The target was CsgH, a chaperone of curli-like amyloid fiber formation from Sphingomonadaceae, with the sequence: MIRTILPLIAGMMMTVSAHAAEPELKARILVEDAPNAAKRFVGYVTAQQPFEGRYELVGEKKGVAGNAKVKQAGVVKAAPHQLVRLSHLAFGSIAADDHYTIQLKIYRGKDLAAQDQIVK

The starting design was a 69-residue minibinder with the sequence: SELEDYRRFLRENADAVRRFFRAGVRMYVEELGDGPEGRRRARRAARRELLPDILFALPGPIEARRAAQ

Folding the sequences together gives this model.
Amino acid sequence: MIRTILPLIAGMMMTVSAHAAEPELKARILVEDAPNAAKRFVGYVTAQQPFEGRYELVGEKKGVAGNAKVKQAGVVKAAPHQLVRLSHLAFGSIAADDHYTIQLKIYRGKDLAAQDQIVK
Amino acid sequence: SELEDYRRFLRENADAVRRFFRAGVRMYVEELGDGPEGRRRARRAARRELLPDILFALPGPIEARRAAQ
Repeated sequence: MIRTILPLIAGMMMTVSAHAAEPELKARILVEDAPNAAKRFVGYVTAQQPFEGRYELVGEKKGVAGNAKVKQAGVVKAAPHQLVRLSHLAFGSIAADDHYTIQLKIYRGKDLAAQDQIVK
Repeated sequence: SELEDYRRFLRENADAVRRFFRAGVRMYVEELGDGPEGRRRARRAARRELLPDILFALPGPIEARRAAQ
């Protein structure tokens, strides 16, 4: 009877990655007040160092009044030590039993630099 | 200095910071209630949850100055 356990060398790569890469920025999705008690989901970026890239903010709702999918995209340009408010997205209405997801992704070229997600 | 950097951050980012924390309070009011106590707890939760994002953006930690004593 042979037991084969192949530990991956992921620990060494993780250690090198921790030494080689500082997070360039943080991404966060928040909800802002909007007229008529609507919800706006807004992307925010906080930057410790200069950053230039792009973002995608995608929302999907499944509800009694129907389904919706909304997408926003644009340029992210942040100076060091900056809080940047990106665009927002909204659904027309959100009932208490509706389900939705909001995803924010920040890219530099093809590389994912930061992300955040809301699931309800 | 770190204090001057902090003051500059607040000055240059004032509108964004205000919007950021207001949005946080809005999210927590839905969980904690819209009454006076609920809003108070929501403000506290938003500050606790979102302050690290602001601290991430700040130049230099205040603790470095104390450690130099």

The site lay across the target's strands and adjoining loops, where Leu30, Tyr44 and Leu83 offered nonpolar surface among polar residues such as Arg28, Thr46, Gln48 and His81. The binder met it with two helices, the first reaching from the target's His81 to Asp33 and the second lying over its Lys26, Arg28 and Thr46. Every structure and binding effect described here was computed rather than measured. Each trial was made on the best design so far, termed the reference.

The first trial put tyrosine in place of the binder's Met27, which rested against target Leu30 and Val31. Relative to the reference, the variant was predicted to bind about the same, and it was not kept. The tyrosine retained both contacts, reached target Ile118 and hydrogen-bonded to Arg3, without evident benefit.

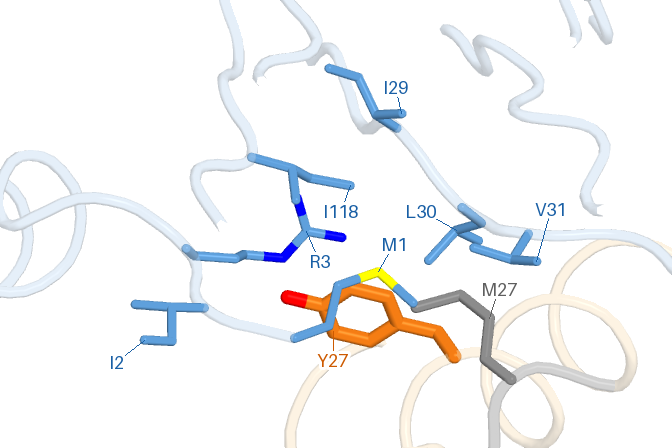
Tyrosine (orange) in place of binder Met27 (gray), with target residues including Arg3, Leu30, Val31 and Ile118 (blue). Throughout, dashed lines are the polar contacts of just the one model drawn; the description keeps to bonds found in a majority of the models.

Phenylalanine was next tried in place of Asp53, a second-helix residue that formed a salt bridge with target Arg28. Predicted binding moved upward, and the variant became the reference. The ring lay against the target's Lys26 to Arg28, Tyr44 to Thr46, and Leu83. The binder shifted, losing contacts from its Val17 and Leu50, while its Glu49 paired with target Arg28. The gain probably came from covering a broad strand surface while the arginine still had an acidic partner.

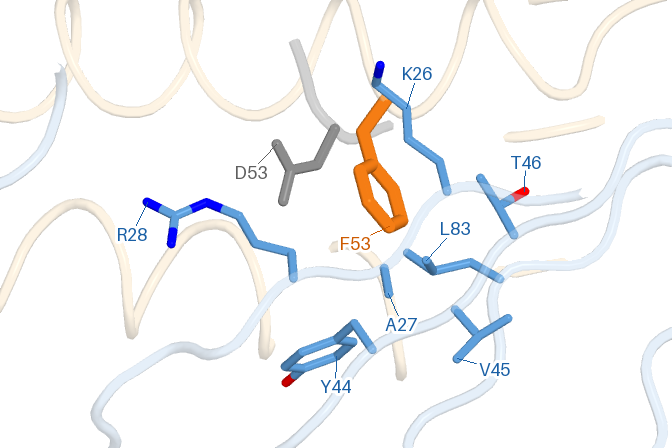
Phenylalanine in place of binder Asp53, with target Lys26, Arg28, Tyr44, Thr46 and Leu83.

The third trial placed threonine at the binder's Glu31, then hydrogen-bonded to target Thr4. Binding was expected to be essentially unaltered, and the reference stood. Threonine found no lasting partner, although in the shifted pose binder Glu30 paired with target Lys120. The original hydrogen bond therefore seemed dispensable.

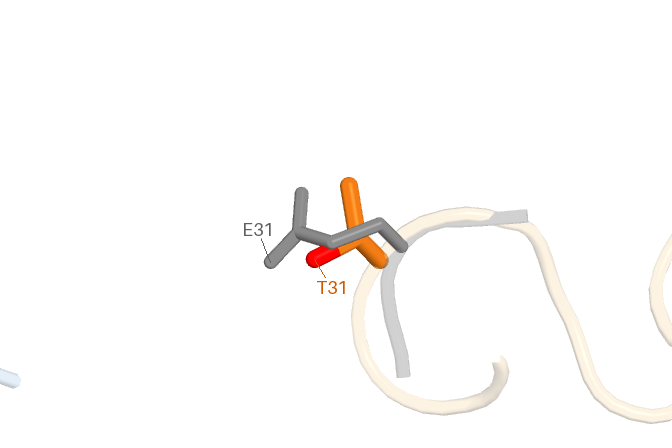
Threonine in place of binder Glu31, with the old binder overlaid on the new pose and no target residue near enough to draw.

Isoleucine was then put in place of the binder's Ala23, which touched target Leu30 and Glu32. The mutant was predicted to bind less avidly than the reference and was set aside. Isoleucine met the same residues, but the binder moved and its Asn13 lost hold of the target's His81 to Leu83 loop. The branched side chain may have been too bulky for this position.

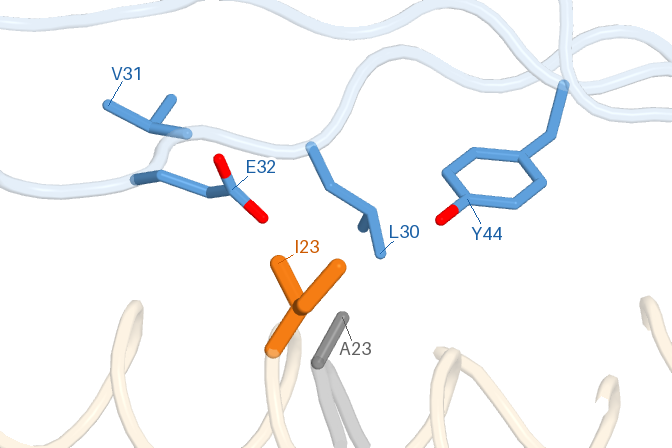
Isoleucine in place of binder Ala23, with target Leu30, Val31, Glu32 and Tyr44.

The fifth trial combined methionine in place of binder Arg19, which lay against the like-charged target Arg85, with tyrosine in place of binder Phe53, which covered the strands. Together the edits were computed to make binding far weaker, and neither was kept. No reliable pose emerged. Burying a tyrosine hydroxyl might have been costly, but the effects of the two edits could not be separated.

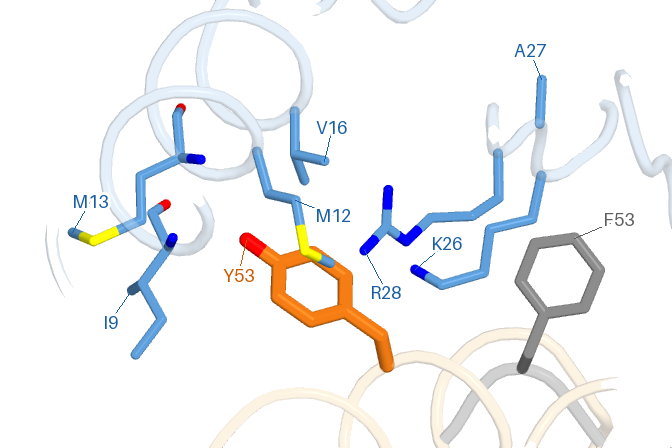
Tyrosine in place of binder Phe53, overlaid on the earlier pose, with target residues including Met12, Met13, Lys26 and Arg28.

Threonine was tried alone in place of the binder's Phe53, whose target neighbors included Arg28, Tyr44 and Thr46. Relative to the reference, it was predicted to bind far worse, so phenylalanine stayed. The binder could not be placed with confidence. Threonine presumably supplied neither the ring's broad surface nor the charge of the original aspartate.

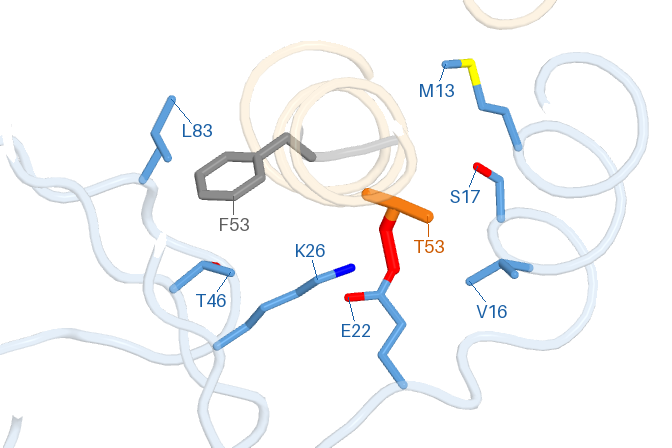
Threonine in place of binder Phe53, with target residues including Lys26, Thr46 and Leu83.

The seventh trial put asparagine in place of the binder's Ala16, a first-helix residue touching target Leu83. Modelled binding moved sharply upward, and the edit was carried forward. Asparagine kept that contact and added a hydrogen bond to the leucine's backbone. As the pose adjusted, the backbones of binder Phe53 and Ala57 formed hydrogen bonds with target Thr46 and His81, respectively. A short polar side chain apparently helped to seat both helices.

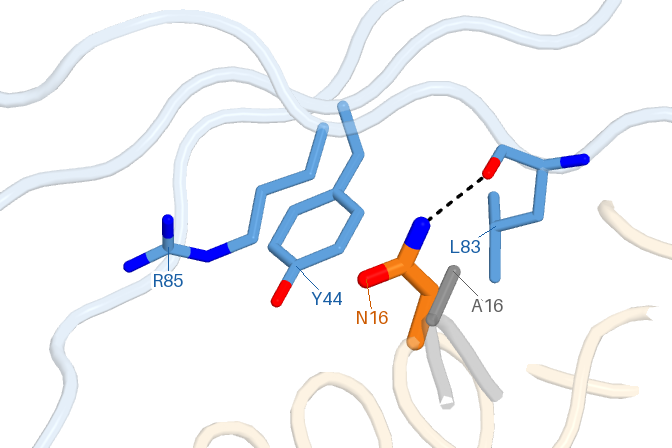
Asparagine in place of binder Ala16, with target Tyr44, Leu83 and Arg85.

Leucine was next introduced in place of the binder's Gly24, which only grazed target Leu30. Given this edit, binding was expected to improve, and the variant became the reference. The new side chain settled against Leu30, and binder Asn16 gained contact with target Tyr44. Leucine probably filled an open nonpolar space, and may also have steadied the helix.

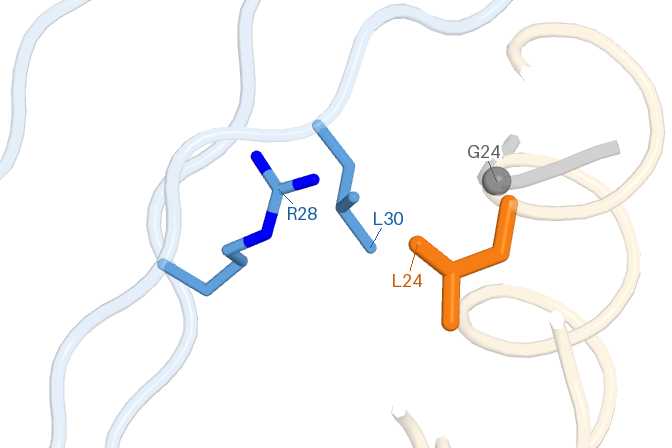
Leucine in place of binder Gly24, with target Arg28 and Leu30.

The ninth trial put leucine in place of the binder's Phe20, which lay against target Arg28, Leu30, Tyr44 and Leu83. The mutant was predicted to bind far less avidly and was dropped. Leucine kept all but the arginine, while binder Phe53 lost target Ala27, Tyr44 and Val45. Despite new contacts elsewhere, the shorter, branched side chain seemed unable to sustain the central packing.

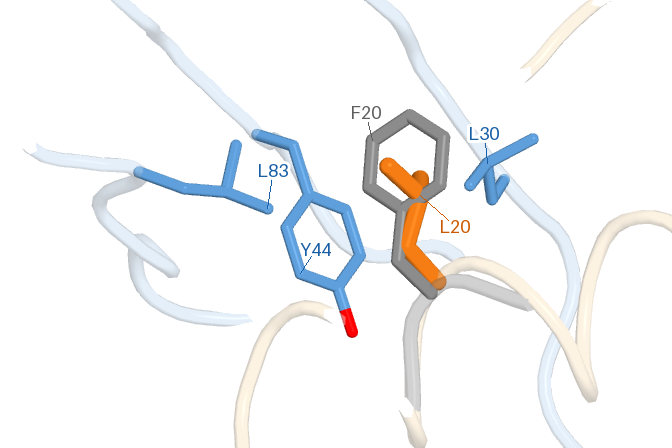
Leucine in place of binder Phe20, with the old binder overlaid on the new pose beside target Leu30, Tyr44 and Leu83.

Serine in place of binder Phe9 was then paired with proline in place of binder Phe56. The former ring had covered target His81 to Leu83, and the latter target Pro23 to Lys26 and Thr46 to Gln48. The pair was computed to make binding much weaker and was not retained. Serine had no stable contact, and proline touched only target His81 in a shifted pose. Lost packing at either position, or distortion of the helix by proline, could have been responsible.

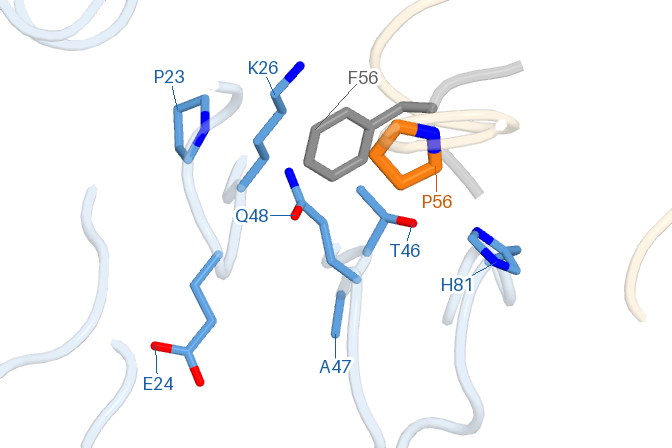
Proline in place of binder Phe56, with target residues including Lys26, Thr46, Gln48 and His81.

The eleventh trial put lysine in place of the binder's Glu49, the salt-bridge partner of target Arg28. Relative to the reference, the variant was predicted to bind far worse, and glutamate remained. Lysine made no persistent contact, and binder Phe53 lost its backbone hydrogen bond to target Thr46 as the pose moved. Reversing the charge probably removed an important attraction.

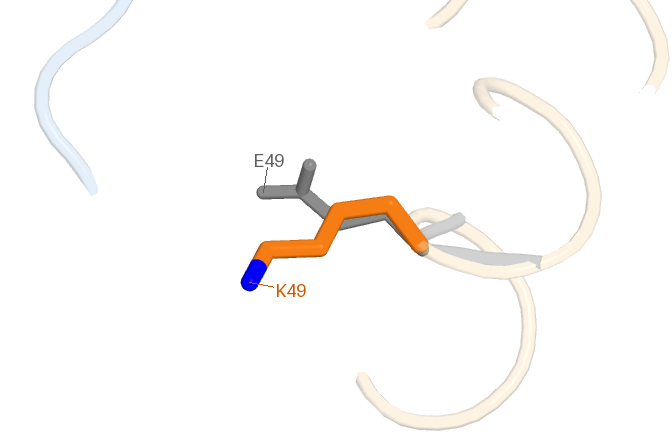
Lysine in place of binder Glu49, with the old binder overlaid on the new pose and no target residue near enough to draw.

Glutamine in place of binder Phe20 was tried together with alanine in place of binder Leu24. Both old residues touched target Leu30, and the ring also met Arg28, Tyr44 and Leu83. Predicted binding moved steeply downward, leaving the reference unchanged. There was no dependable pose to inspect. Both edits reduced nonpolar surface, a plausible cause, though neither could be blamed alone.

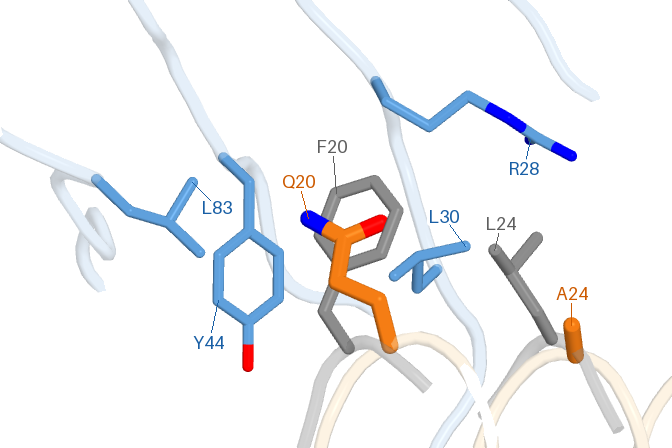
Glutamine and alanine in place of binder Phe20 and Leu24, overlaid on the earlier pose, with target Arg28, Leu30, Tyr44 and Leu83.

The thirteenth trial put glutamate in place of the binder's Phe56, which spanned the target segments around Lys26 and Thr46. Binding was expected to be greatly diminished, and the edit was discarded. Glutamate formed a salt bridge with target Lys26 and a hydrogen bond with Gln48, but also approached the target's Glu22. That repulsion, together with reduced packing, probably outweighed the new bonds.

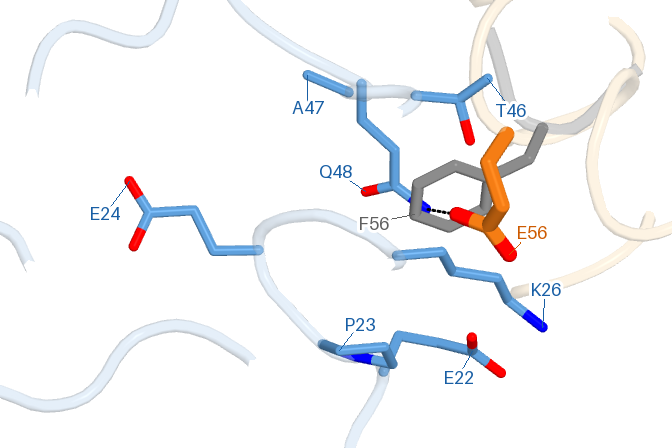
Glutamate in place of binder Phe56, with target residues including Glu22, Lys26 and Gln48.

Tryptophan was then tried in place of the binder's Ala23, which now touched only target Leu30. The mutant was predicted to bind much less avidly, and alanine stayed. The indole reached target Glu32 and Asp33 as well, but the binder was displaced. As with isoleucine, the position appeared to have little room for bulk.

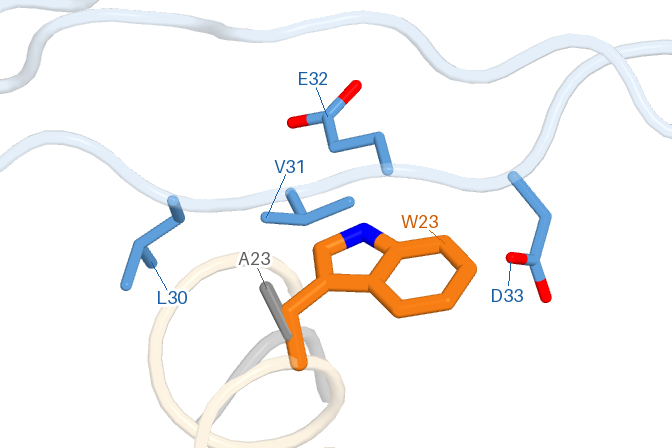
Tryptophan in place of binder Ala23, with target Leu30, Val31, Glu32 and Asp33.

The fifteenth trial combined methionine in place of binder Phe20, which touched target Arg28, Leu30, Tyr44 and Leu83, with asparagine in place of binder Phe56, which lay around target Lys26 and Thr46. These edits were computed to make binding tighter, and both entered the reference. Methionine preserved the old contacts, including the arginine that leucine had missed. Asparagine rested on target Lys26 and Gln48, hydrogen-bonding to Gln48 and to both the backbone and side chain of Thr46. Flexible nonpolar reach and uncharged hydrogen bonding may each have helped, but neither edit was tested alone.

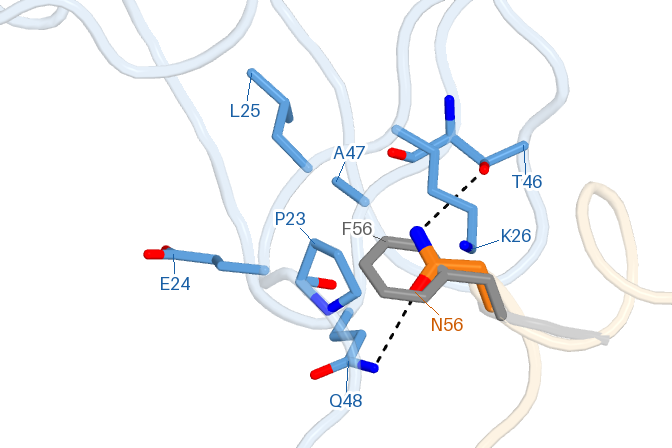
Asparagine in place of binder Phe56, with the old binder overlaid on the new pose near target Lys26, Thr46 and Gln48.

Methionine was next put in place of the binder's Asn16, which touched target Tyr44, Leu83 and Arg85 and bonded to the Leu83 backbone. Relative to the reference, it was predicted to bind far worse and was not adopted. No trustworthy pose was obtained. Methionine could not reproduce the amide's hydrogen bond and, unlike the original alanine, may also have crowded the loop.

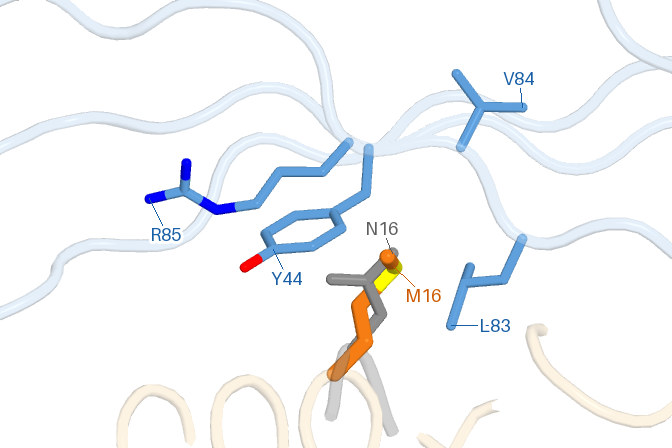
Methionine in place of binder Asn16, with target Tyr44, Leu83, Val84 and Arg85.

The seventeenth trial put serine in place of the binder's Glu49, still paired with target Arg28. Modelled binding fell sharply, and the reference stood. Serine hydrogen-bonded to the arginine through both side chain and backbone, but binder Met20 lost contact with it. Taken with the lysine result, this suggested that the negative charge itself mattered.

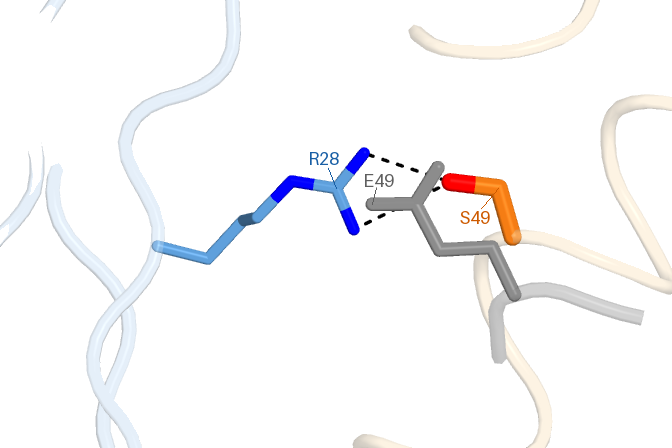
Serine in place of binder Glu49, with target Arg28.

Histidine was tried in place of the binder's Asn56, which touched target Lys26 and bonded to Thr46 and Gln48. Binding was expected to be about unaltered, so asparagine was retained. Histidine kept the bonds to target Thr46, exchanged the Gln48 bond for one to the Pro23 backbone, and packed more widely. Either polar side chain seemed able to serve here.

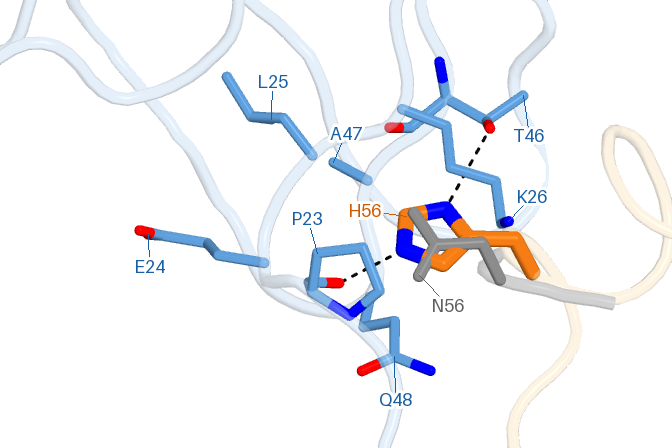
Histidine in place of binder Asn56, with target residues including Pro23, Lys26, Thr46 and Gln48.

The best design overall came from the fifteenth trial and carried Asn16, Met20, Leu24, Phe53 and Asn56. It was predicted to bind far better than the starting design, through a confidently modelled interface.

Its sequence was: SELEDYRRFLRENADNVRRMFRALVRMYVEELGDGPEGRRRARRAARRELLPFILNALPGPIEARRAAQ

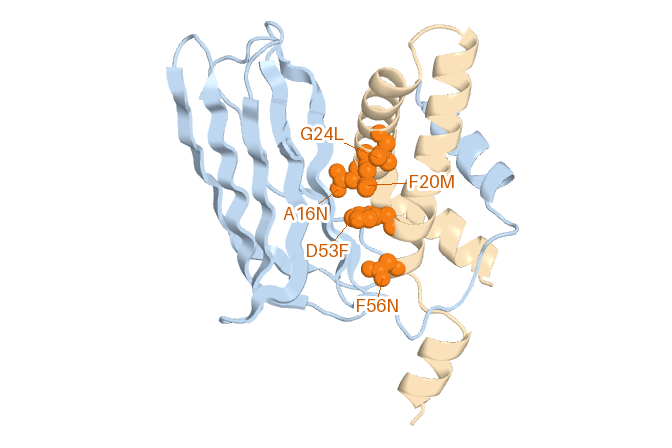
The final complex, with the target pale blue, the binder pale orange and the side chains that differ from the start as orange spheres.

Taken together, the predictions favored a nonpolar center flanked by specific polar contacts. In the center, the binder did best with phenylalanine at position 53 across the target's strands, methionine or phenylalanine at 20 reaching from target Arg28 to Leu83, and leucine at 24 against target Leu30. Around it, they favored asparagine at 16 for the target's Leu83 backbone, glutamate at 49 for its Arg28, and, alongside binder Met20, asparagine or histidine at 56 for its Thr46. They disfavored bulk at binder position 23, methionine at 16, leucine at 20, threonine at 53, glutamate at 56 and loss of the negative charge at 49.